A phenylalanine on a helix near the C-terminus marks this site on large ribosomal subunit protein uL13 from Methanococcus maripaludis. The binder is an antibody Fv, with residues numbered sequentially along each chain. Every structure and binding outcome here comes from prediction, and nothing has been measured.

Target: MVVVNAENAVVGRLASYVAKLALSGEEITVVNAEKAIMTGNKEYIFQKYVQLRTRKSISNPKKMGPKYPRRPDDIVRRVIRGMLPYKKPRGVEAFKKIKIEVGVPEGVSIDINLGSAPNTIKYVTVGELSQFLGAKF

Starting design: VH: QVQLQQSGAELVKPGASVKLSCKASGYTDTLYLMNWVRQRPEQGLEWIGWIMPINGETQYNEKFKGKATLTTDTSSSTAYMQLSRLTSEDSAVYFCARLDLPNMEDYWGQGTLVTVSA VL: DIVMTQSPATLSVTPGDRVSLSCRASQSIYELLHWYQQKSHESPRLLIKYATTLMSGIPSRFSGSGSGSDFTLSINSVEPEDVGVYYCQNITLLSMTFGAGTKLELK

Predicted structure:
């Protein structure tokens, strides 16, 4: 099992890395999901994620479709899912090998740090996005 | 330029219900929330809840669940708030406030005075 | 729900004074806070969005600071026209609650 620290890691790069490890057969736990970052304008990112939650059901246009997640761990999990062939057996099996945690669970040691110090770029953390969306974590 | 026009003052008896309206004019292509806010005489602002007109999703302050019901009619660009089982404590000015999500800036209606008197 | 606590309740000032108004959230809301001014018999006016961003048309004597759970609205040199009540608002989608307000008045 490989423990990956998401702190200061760009979510897209984090998700690509984790997806590749899972497809190779590794079991992965991602920690500090709320501290992962999304680069770009905060207001644009907020609008994007609200819009993802407004989609109608494909099978019944008069109903809401599946809701996009609000919690940091679920948001990161959804991005990773998009990096996998999750509709096929090998993608499903790889996805099952991935656990996402808010913070660092007791007794867990970090094996890999993917983050860097992004002091010169605009970004928002997954935690702030989650708080805006109304998650409790 | 978005302008919000709220319905006129209401004088009602205790136990009654009232339905307030907030009509938006101007361009409405923007993703937004319609907030409702109560201000009792000489008191602060109290958030009641919001409705997202595009899908009808609502969120309520726990204090107002069961008291307030938010709806919208997108064809007329009008948001509604029904207040039920009115008491003298519900006498207040009620504002609608549109929050535009692209820039997180808002526009406020002029307020509607509701007076509950025996 | 997230509780927003403002202090002081009333602030009596002389024109030219430098003042600070406090707002505290019951849990971290990062920078997800708006500041409003409400003058007598008027609708609230947005002064500062996202804790620190001054709205267009608002005098530069107003500024906002803080993040997490502690926030401050500052007026560098109060003018008579600044009389009114100031509110902070949590802008998280599930709990857009206001503080009780700080009344700014002239001595």
């Amino acid at each position: 099992m490989v423990v990956v620290n998401a702190e200061n890691a760009v979510v897209g790069r984090l998700a690509s890395y984790v997806a590749k490890l899972a497809l190779s057969g590794e079991e992965i736990t991602v920690v500090n999901a709320e501290k992962a970052i999304m680069t770009g304008n905060k207001e644009y990112i907020f609008q994007k994620y609200v819009q993802l939650r407004t989609r109608k059901s494909i099978s019944n246009p008069k109903k809401m479709g599946p809701k996009y997640p609000r919690r940091p761990d679920d948001i990161v999990r959804r991005v990773i899912r998009g990096m996998l062939p999750y509709k096929k057996p090998r993608g499903v099996e790889a996805f099952k090998k991935i656990k996402i945690e808010v913070g660092v669970p007791e007794g867990v040691s970090i094996d890999i740090n993917l983050g860097s110090a992004p002091n010169t770029i605009k970004y928002v953390t997954v935690g702030e996005l989650s708080q805006f969306l109304g998650a409790k974590f | 330029q978005v302008q919000l026009q709220q319905s006129g003052a209401e004088l009602v008896k205790p136990g009654a219900s009232v339905k307030l309206s907030c009509k938006a004019s101007g361009y409405t292509d923007t993703l937004y929330l319609m907030n409702w806010v109560r201000q009792r005489p000489e008191q602060g602002l109290e958030w009641i809840g919001w409705i997202m007109p595009i899908n009808g999703e609502t969120q309520y302050n726990e204090k107002f669940k069961g008291k307030a019901t938010l709806t919208t009619d997108t064809s007329s660009s009008t948001a509604y708030m029904q207040l039920s089982r009115l008491t003298s404590e519900d006498s207040a000015v009620y504002f609608c406030a549109r929050l535009d999500l692209p820039n997180m800036e808002d526009y406020w209606g002029q307020g509607t005075l509701v007076t509950v008197s025996a | 729900d997230i509780v927003m606590t403002q202090s002081p309740a009333t602030l009596s000032v002389t024109p030219g004074d430098r003042v600070s108004l406090s707002c505290r959230a019951s849990q971290s809301i990062y920078e997800l806070l708006h500041w409003y001014q409400q003058k007598s018999h008027e609708s609230p006016r947005l002064l500062i969005k996202y804790a620190t961003t001054l709205m267009s048309g608002i005098p530069s004597r107003f500024s906002g600071s803080g993040s997490g759970s502690d926030f401050t609205l500052s007026i560098n040199s109060v003018e008579p026209e600044d009389v009114g009540v100031y509110y902070c608002q949590n802008i998280t989608l599930l709990s857009m609650t206001f503080g009780a307000g700080t009344k700014l008045e002239l001595k």

That phenylalanine is the target's Phe132. The light chain covers its surroundings and forms salt bridges to target Lys42 and Glu43, while the heavy chain lies mainly along target Gln47 to Thr54. Each trial is compared with the reference, the best design so far.

## Trial 1: heavy-chain I54V

What does I54V do in heavy-chain CDR-H2?

Result: Predicted affinity is about the same, so the reference stands. Valine rests against target Thr54 just as isoleucine does, suggesting that the extra carbon adds little.

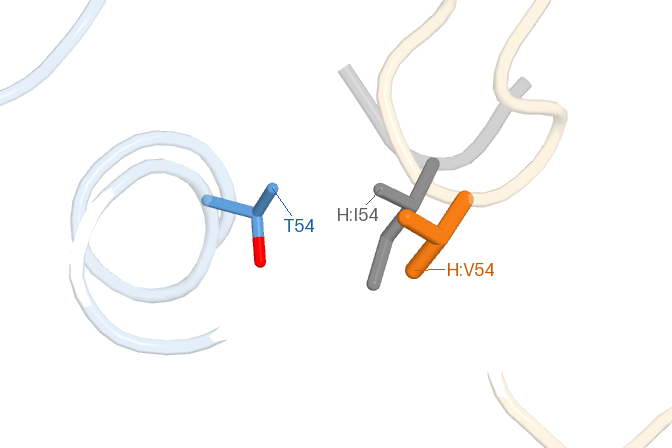
Heavy-chain I54V beside target Thr54, with the old side chain gray, the new one orange and target residues blue. These views use one predicted model apiece and draw its polar contacts as dashes; the description keeps to bonds found in a majority of the models.

## Trial 2: light-chain L94R

What happens when L94R puts a charge into light-chain CDR-L3?

Result: Predicted affinity increases greatly, and this becomes the reference. Leucine only lies against target Gly134. Arginine keeps that contact, hydrogen-bonds to the glycine's backbone and reaches target Lys136. A long hydrogen-bond donor probably suits this loop well enough to outweigh both the nearby positive charge and the lost contact between light-chain Thr92 and target Phe132.

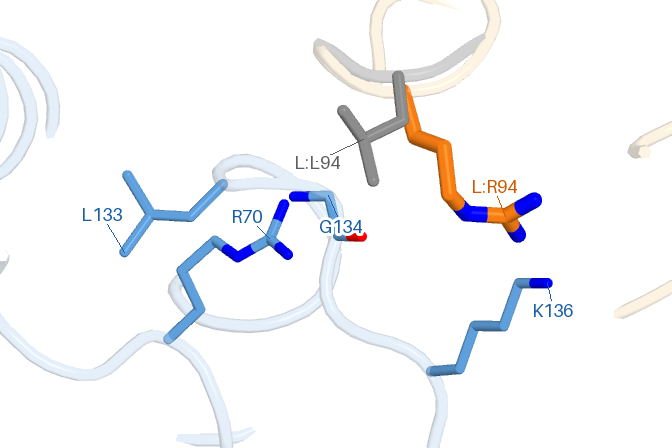
Light-chain L94R with target Arg70, Leu133, Gly134 and Lys136.

## Trial 3: light-chain Y30F

How does removing a hydroxyl from light-chain CDR-L1, with Y30F, affect the design?

Result: The variant underperforms in silico and is set aside. Both rings touch target Gly127, Glu128 and Gln131, and phenylalanine even adds Phe137. The contacts do not explain the decline, though the hydroxyl may suit these partly polar surroundings.

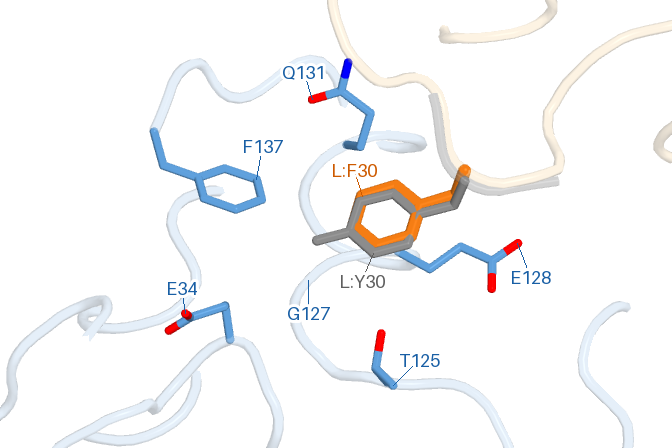
Light-chain Y30F with target Gly127, Glu128, Gln131 and Phe137.

## Trial 4: light-chain T92S

What comes of T92S, which takes a methyl group from light-chain CDR-L3?

Result: The mutation is predicted to stabilize the complex and joins the reference. Threonine leans on target Gln131, whereas serine hydrogen-bonds to its backbone. Light-chain Tyr30 gains contact with target Phe137 and light-chain Ile91 with target Phe132, although light-chain Ser28 loses a backbone hydrogen bond to Gln131. The smaller side chain may let the loop settle more snugly.

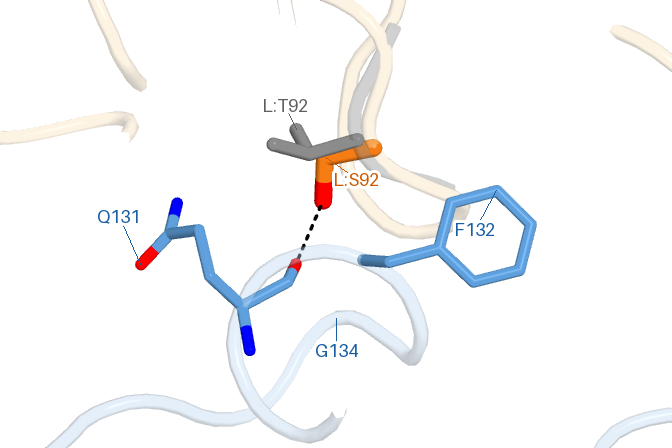
Light-chain T92S with target Gln131, Phe132 and Gly134.

## Trial 5: light-chain I29V

And if I29V shortens a side chain in light-chain CDR-L1?

Result: In silico, the variant matches the reference and is not kept. Either residue only grazes target Gln131. Heavy-chain Leu31 loses contact with target Gln51, at no evident cost.

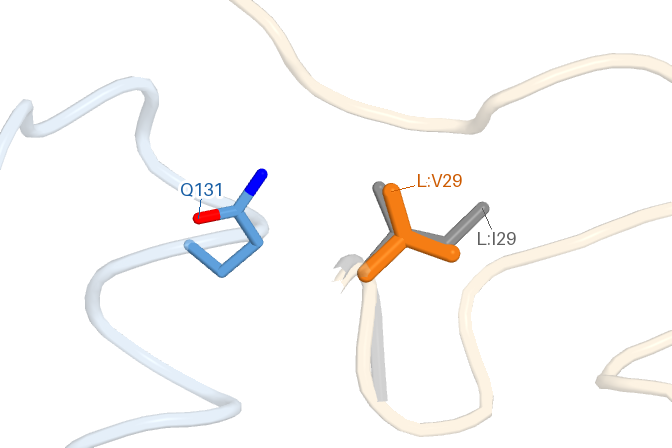
Light-chain I29V near target Gln131.

## Trial 6: light-chain L32F

What does an aromatic ring, introduced by L32F, do in light-chain CDR-L1?

Result: The variant underperforms badly in silico and is dropped. Leucine nestles among target Phe46, Glu128, Gln131 and Phe132. With phenylalanine, the complex cannot be modelled reliably, so its contacts are unknown. The ring is plausibly too bulky for that space.

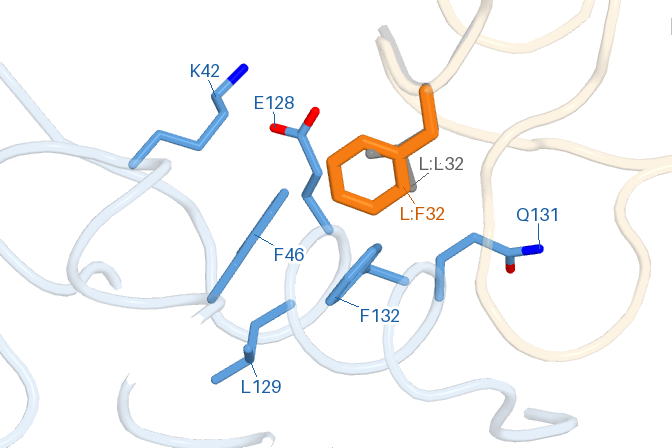
Light-chain L32F laid onto the earlier design's pose, with target Lys42, Phe46, Glu128, Gln131 and Phe132.

## Trial 7: heavy-chain L101F

How does the same exchange, L101F, fare in heavy-chain CDR-H3?

Result: Predicted affinity increases, giving a new reference. Leucine meets only target Val50, while phenylalanine spans Gln47, Val50 and Phe132. The ring seems to have room here to join the two target helices through nonpolar contact. Heavy-chain Pro102 also gains target Glu43 and Tyr44, while heavy-chain Met52 loses target Thr54 and light-chain Tyr50 loses target Lys42.

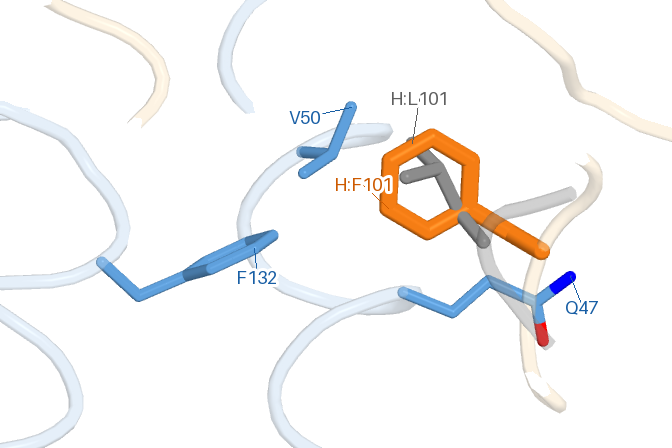
Heavy-chain L101F with target Gln47, Val50 and Phe132.

## Trial 8: light-chain Q27S

What follows from Q27S, near the start of light-chain CDR-L1?

Result: Predicted stability hardly moves, and the reference stays. Glutamine merely brushes target Gln131, and serine makes no lasting contact. There was apparently little to lose.

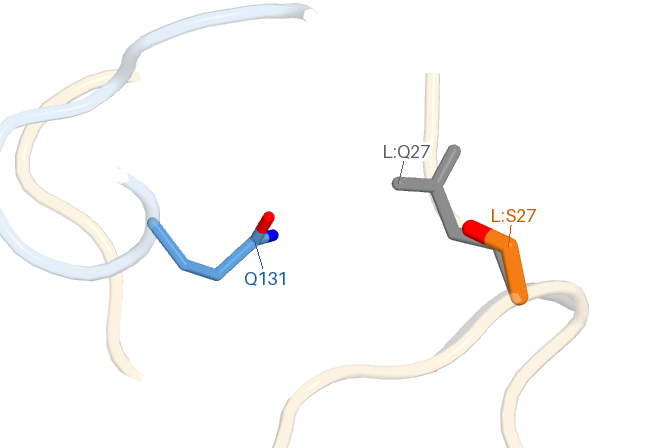
Light-chain Q27S near target Gln131.

## Trial 9: heavy-chain I54T

What happens when I54T places a polar residue in heavy-chain CDR-H2?

Result: The variant performs on a par with the reference in silico, so isoleucine remains. Threonine trades firm contact with target Thr54 for glancing ones with Thr54 and Lys56, while heavy-chain Met52 regains target Thr54. Taken with valine, this suggests a tolerant position.

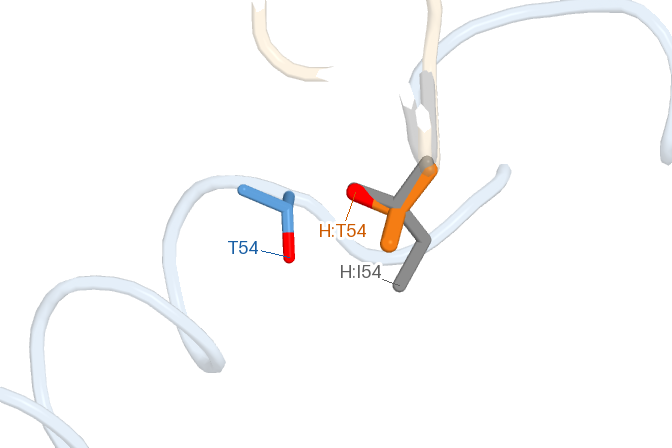
Heavy-chain I54T beside target Thr54.

## Trial 10: light-chain Y50I

What is the effect of Y50I, which removes a ring from light-chain CDR-L2?

Result: Predicted affinity holds steady, and the mutation is not adopted. Tyrosine touches target Glu43 and Phe46, but isoleucine keeps only Glu43. Heavy-chain Met104 now meets both, which may compensate.

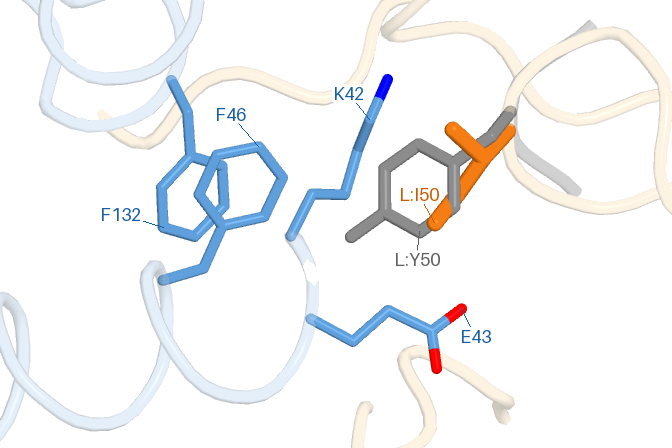
Light-chain Y50I with target Lys42, Glu43, Phe46 and Phe132.

## Trial 11: light-chain S28T

What about adding a methyl group to light-chain CDR-L1 with S28T?

Result: The complex is predicted to be about as stable as before, so the reference is unchanged. Serine and threonine both just skim target Gln131, and the methyl finds no new partner.

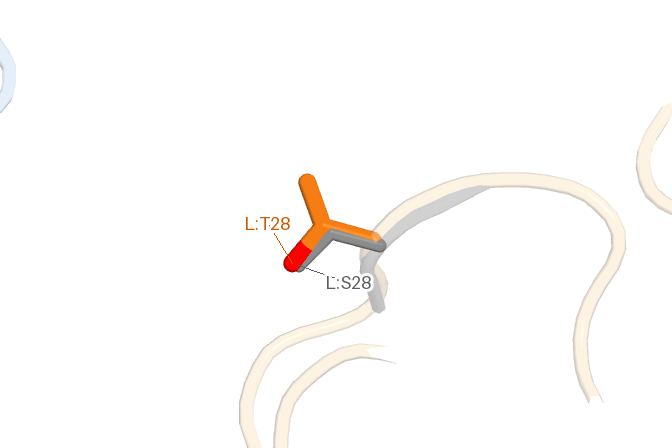
Light-chain S28T, with no target residue close enough to be drawn.

## Trial 12: heavy-chain P102S

How does heavy-chain CDR-H3 respond to P102S?

Result: No clear change in predicted affinity appears, and proline stays. Its ring lies against target Glu43, Tyr44 and Gln47, whereas serine offers a backbone hydrogen bond to Gln47. Light-chain Tyr50 also recovers target Lys42. The gains and losses appear to balance.

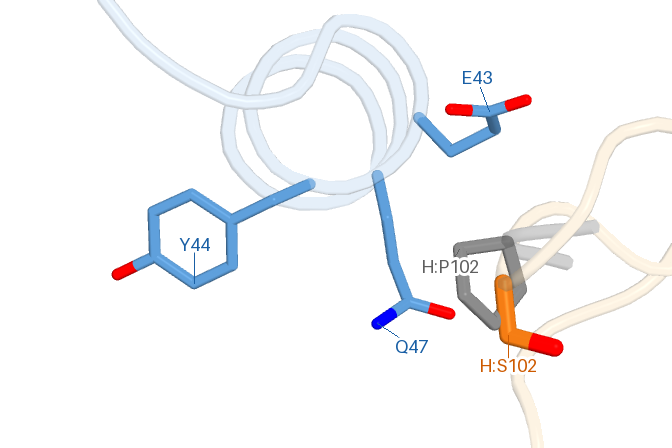
Heavy-chain P102S with target Glu43, Tyr44 and Gln47.

## Trial 13: light-chain L32R

What does a flexible, charged side chain, from L32R, do in light-chain CDR-L1?

Result: It is predicted to destabilize the complex severely and is discarded. Leucine's fit among target Phe46, Glu128, Gln131 and Phe132 gives way to a model too uncertain to interpret. A salt bridge to Glu128 might seem possible, but arginine, like phenylalanine, is larger than leucine. Crowding could explain both outcomes, with charge beside two aromatic rings a further burden here.

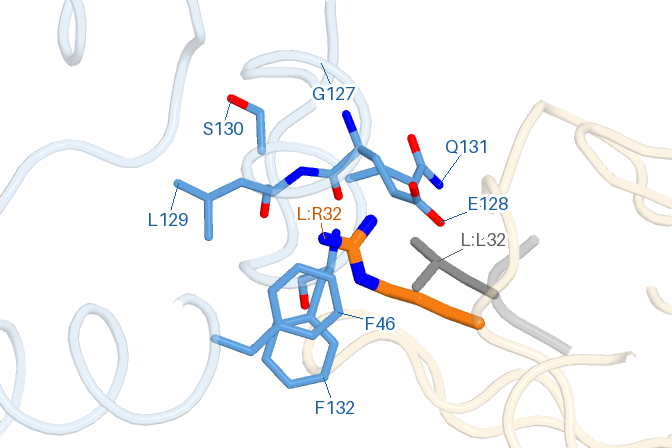
Light-chain L32R laid onto the earlier design's pose, with target Phe46, Glu128, Gln131 and Phe132.

## Trial 14: light-chain Q27N

What changes when Q27N shortens an amide side chain in light-chain CDR-L1?

Result: Predicted affinity stays level, and the reference holds. Asparagine, like serine, gives up glutamine's faint contact with target Gln131 without apparent penalty.

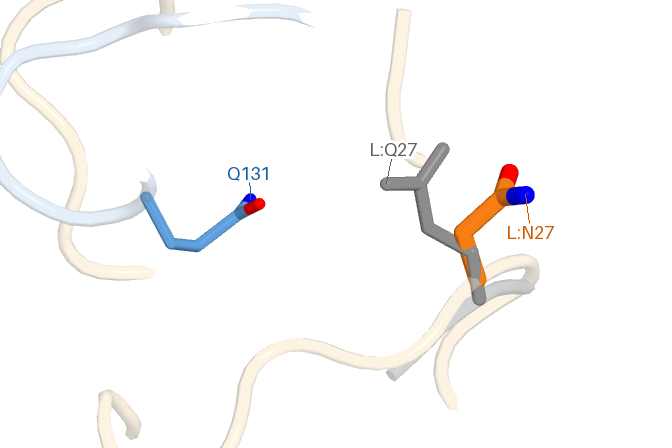
Light-chain Q27N near target Gln131.

## What the target wants

The best design carries light-chain T92S/L94R and heavy-chain L101F. It far outperforms the start in silico, and its interface is modelled with confidence.

Final design: VH: QVQLQQSGAELVKPGASVKLSCKASGYTDTLYLMNWVRQRPEQGLEWIGWIMPINGETQYNEKFKGKATLTTDTSSSTAYMQLSRLTSEDSAVYFCARLDFPNMEDYWGQGTLVTVSA VL: DIVMTQSPATLSVTPGDRVSLSCRASQSIYELLHWYQQKSHESPRLLIKYATTLMSGIPSRFSGSGSGSDFTLSINSVEPEDVGVYYCQNISLRSMTFGAGTKLELK

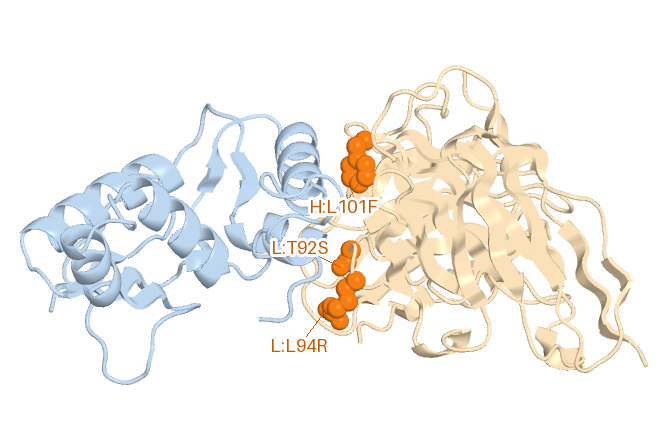
The whole final complex, with the target pale blue, the binder pale orange and side chains that differ from the start as orange spheres.

The predictions favor surrounding target Phe132 with nonpolar side chains of suitable size: leucine at light-chain 32 and phenylalanine at heavy-chain 101, alongside light-chain Ile91 and Leu93. Along the target's Gln131 to Lys136 stretch, they favor a small hydroxyl residue at light-chain 92 and arginine at light-chain 94. Serine's hydrogen bond to the target backbone persists in the final model, while arginine keeps its contacts with Gly134 and Lys136 but not its hydrogen bond.

The salt bridges from light-chain Glu31 and Lys49 to target Lys42 and Glu43 also persist, though their worth is untested. Light-chain 27, 28, 29 and 50 and heavy-chain 54 and 102 tolerate the substitutions tried, without predicted gain. The predictions argue against removing the hydroxyl of light-chain Tyr30 and, most strongly, against a larger side chain at light-chain 32.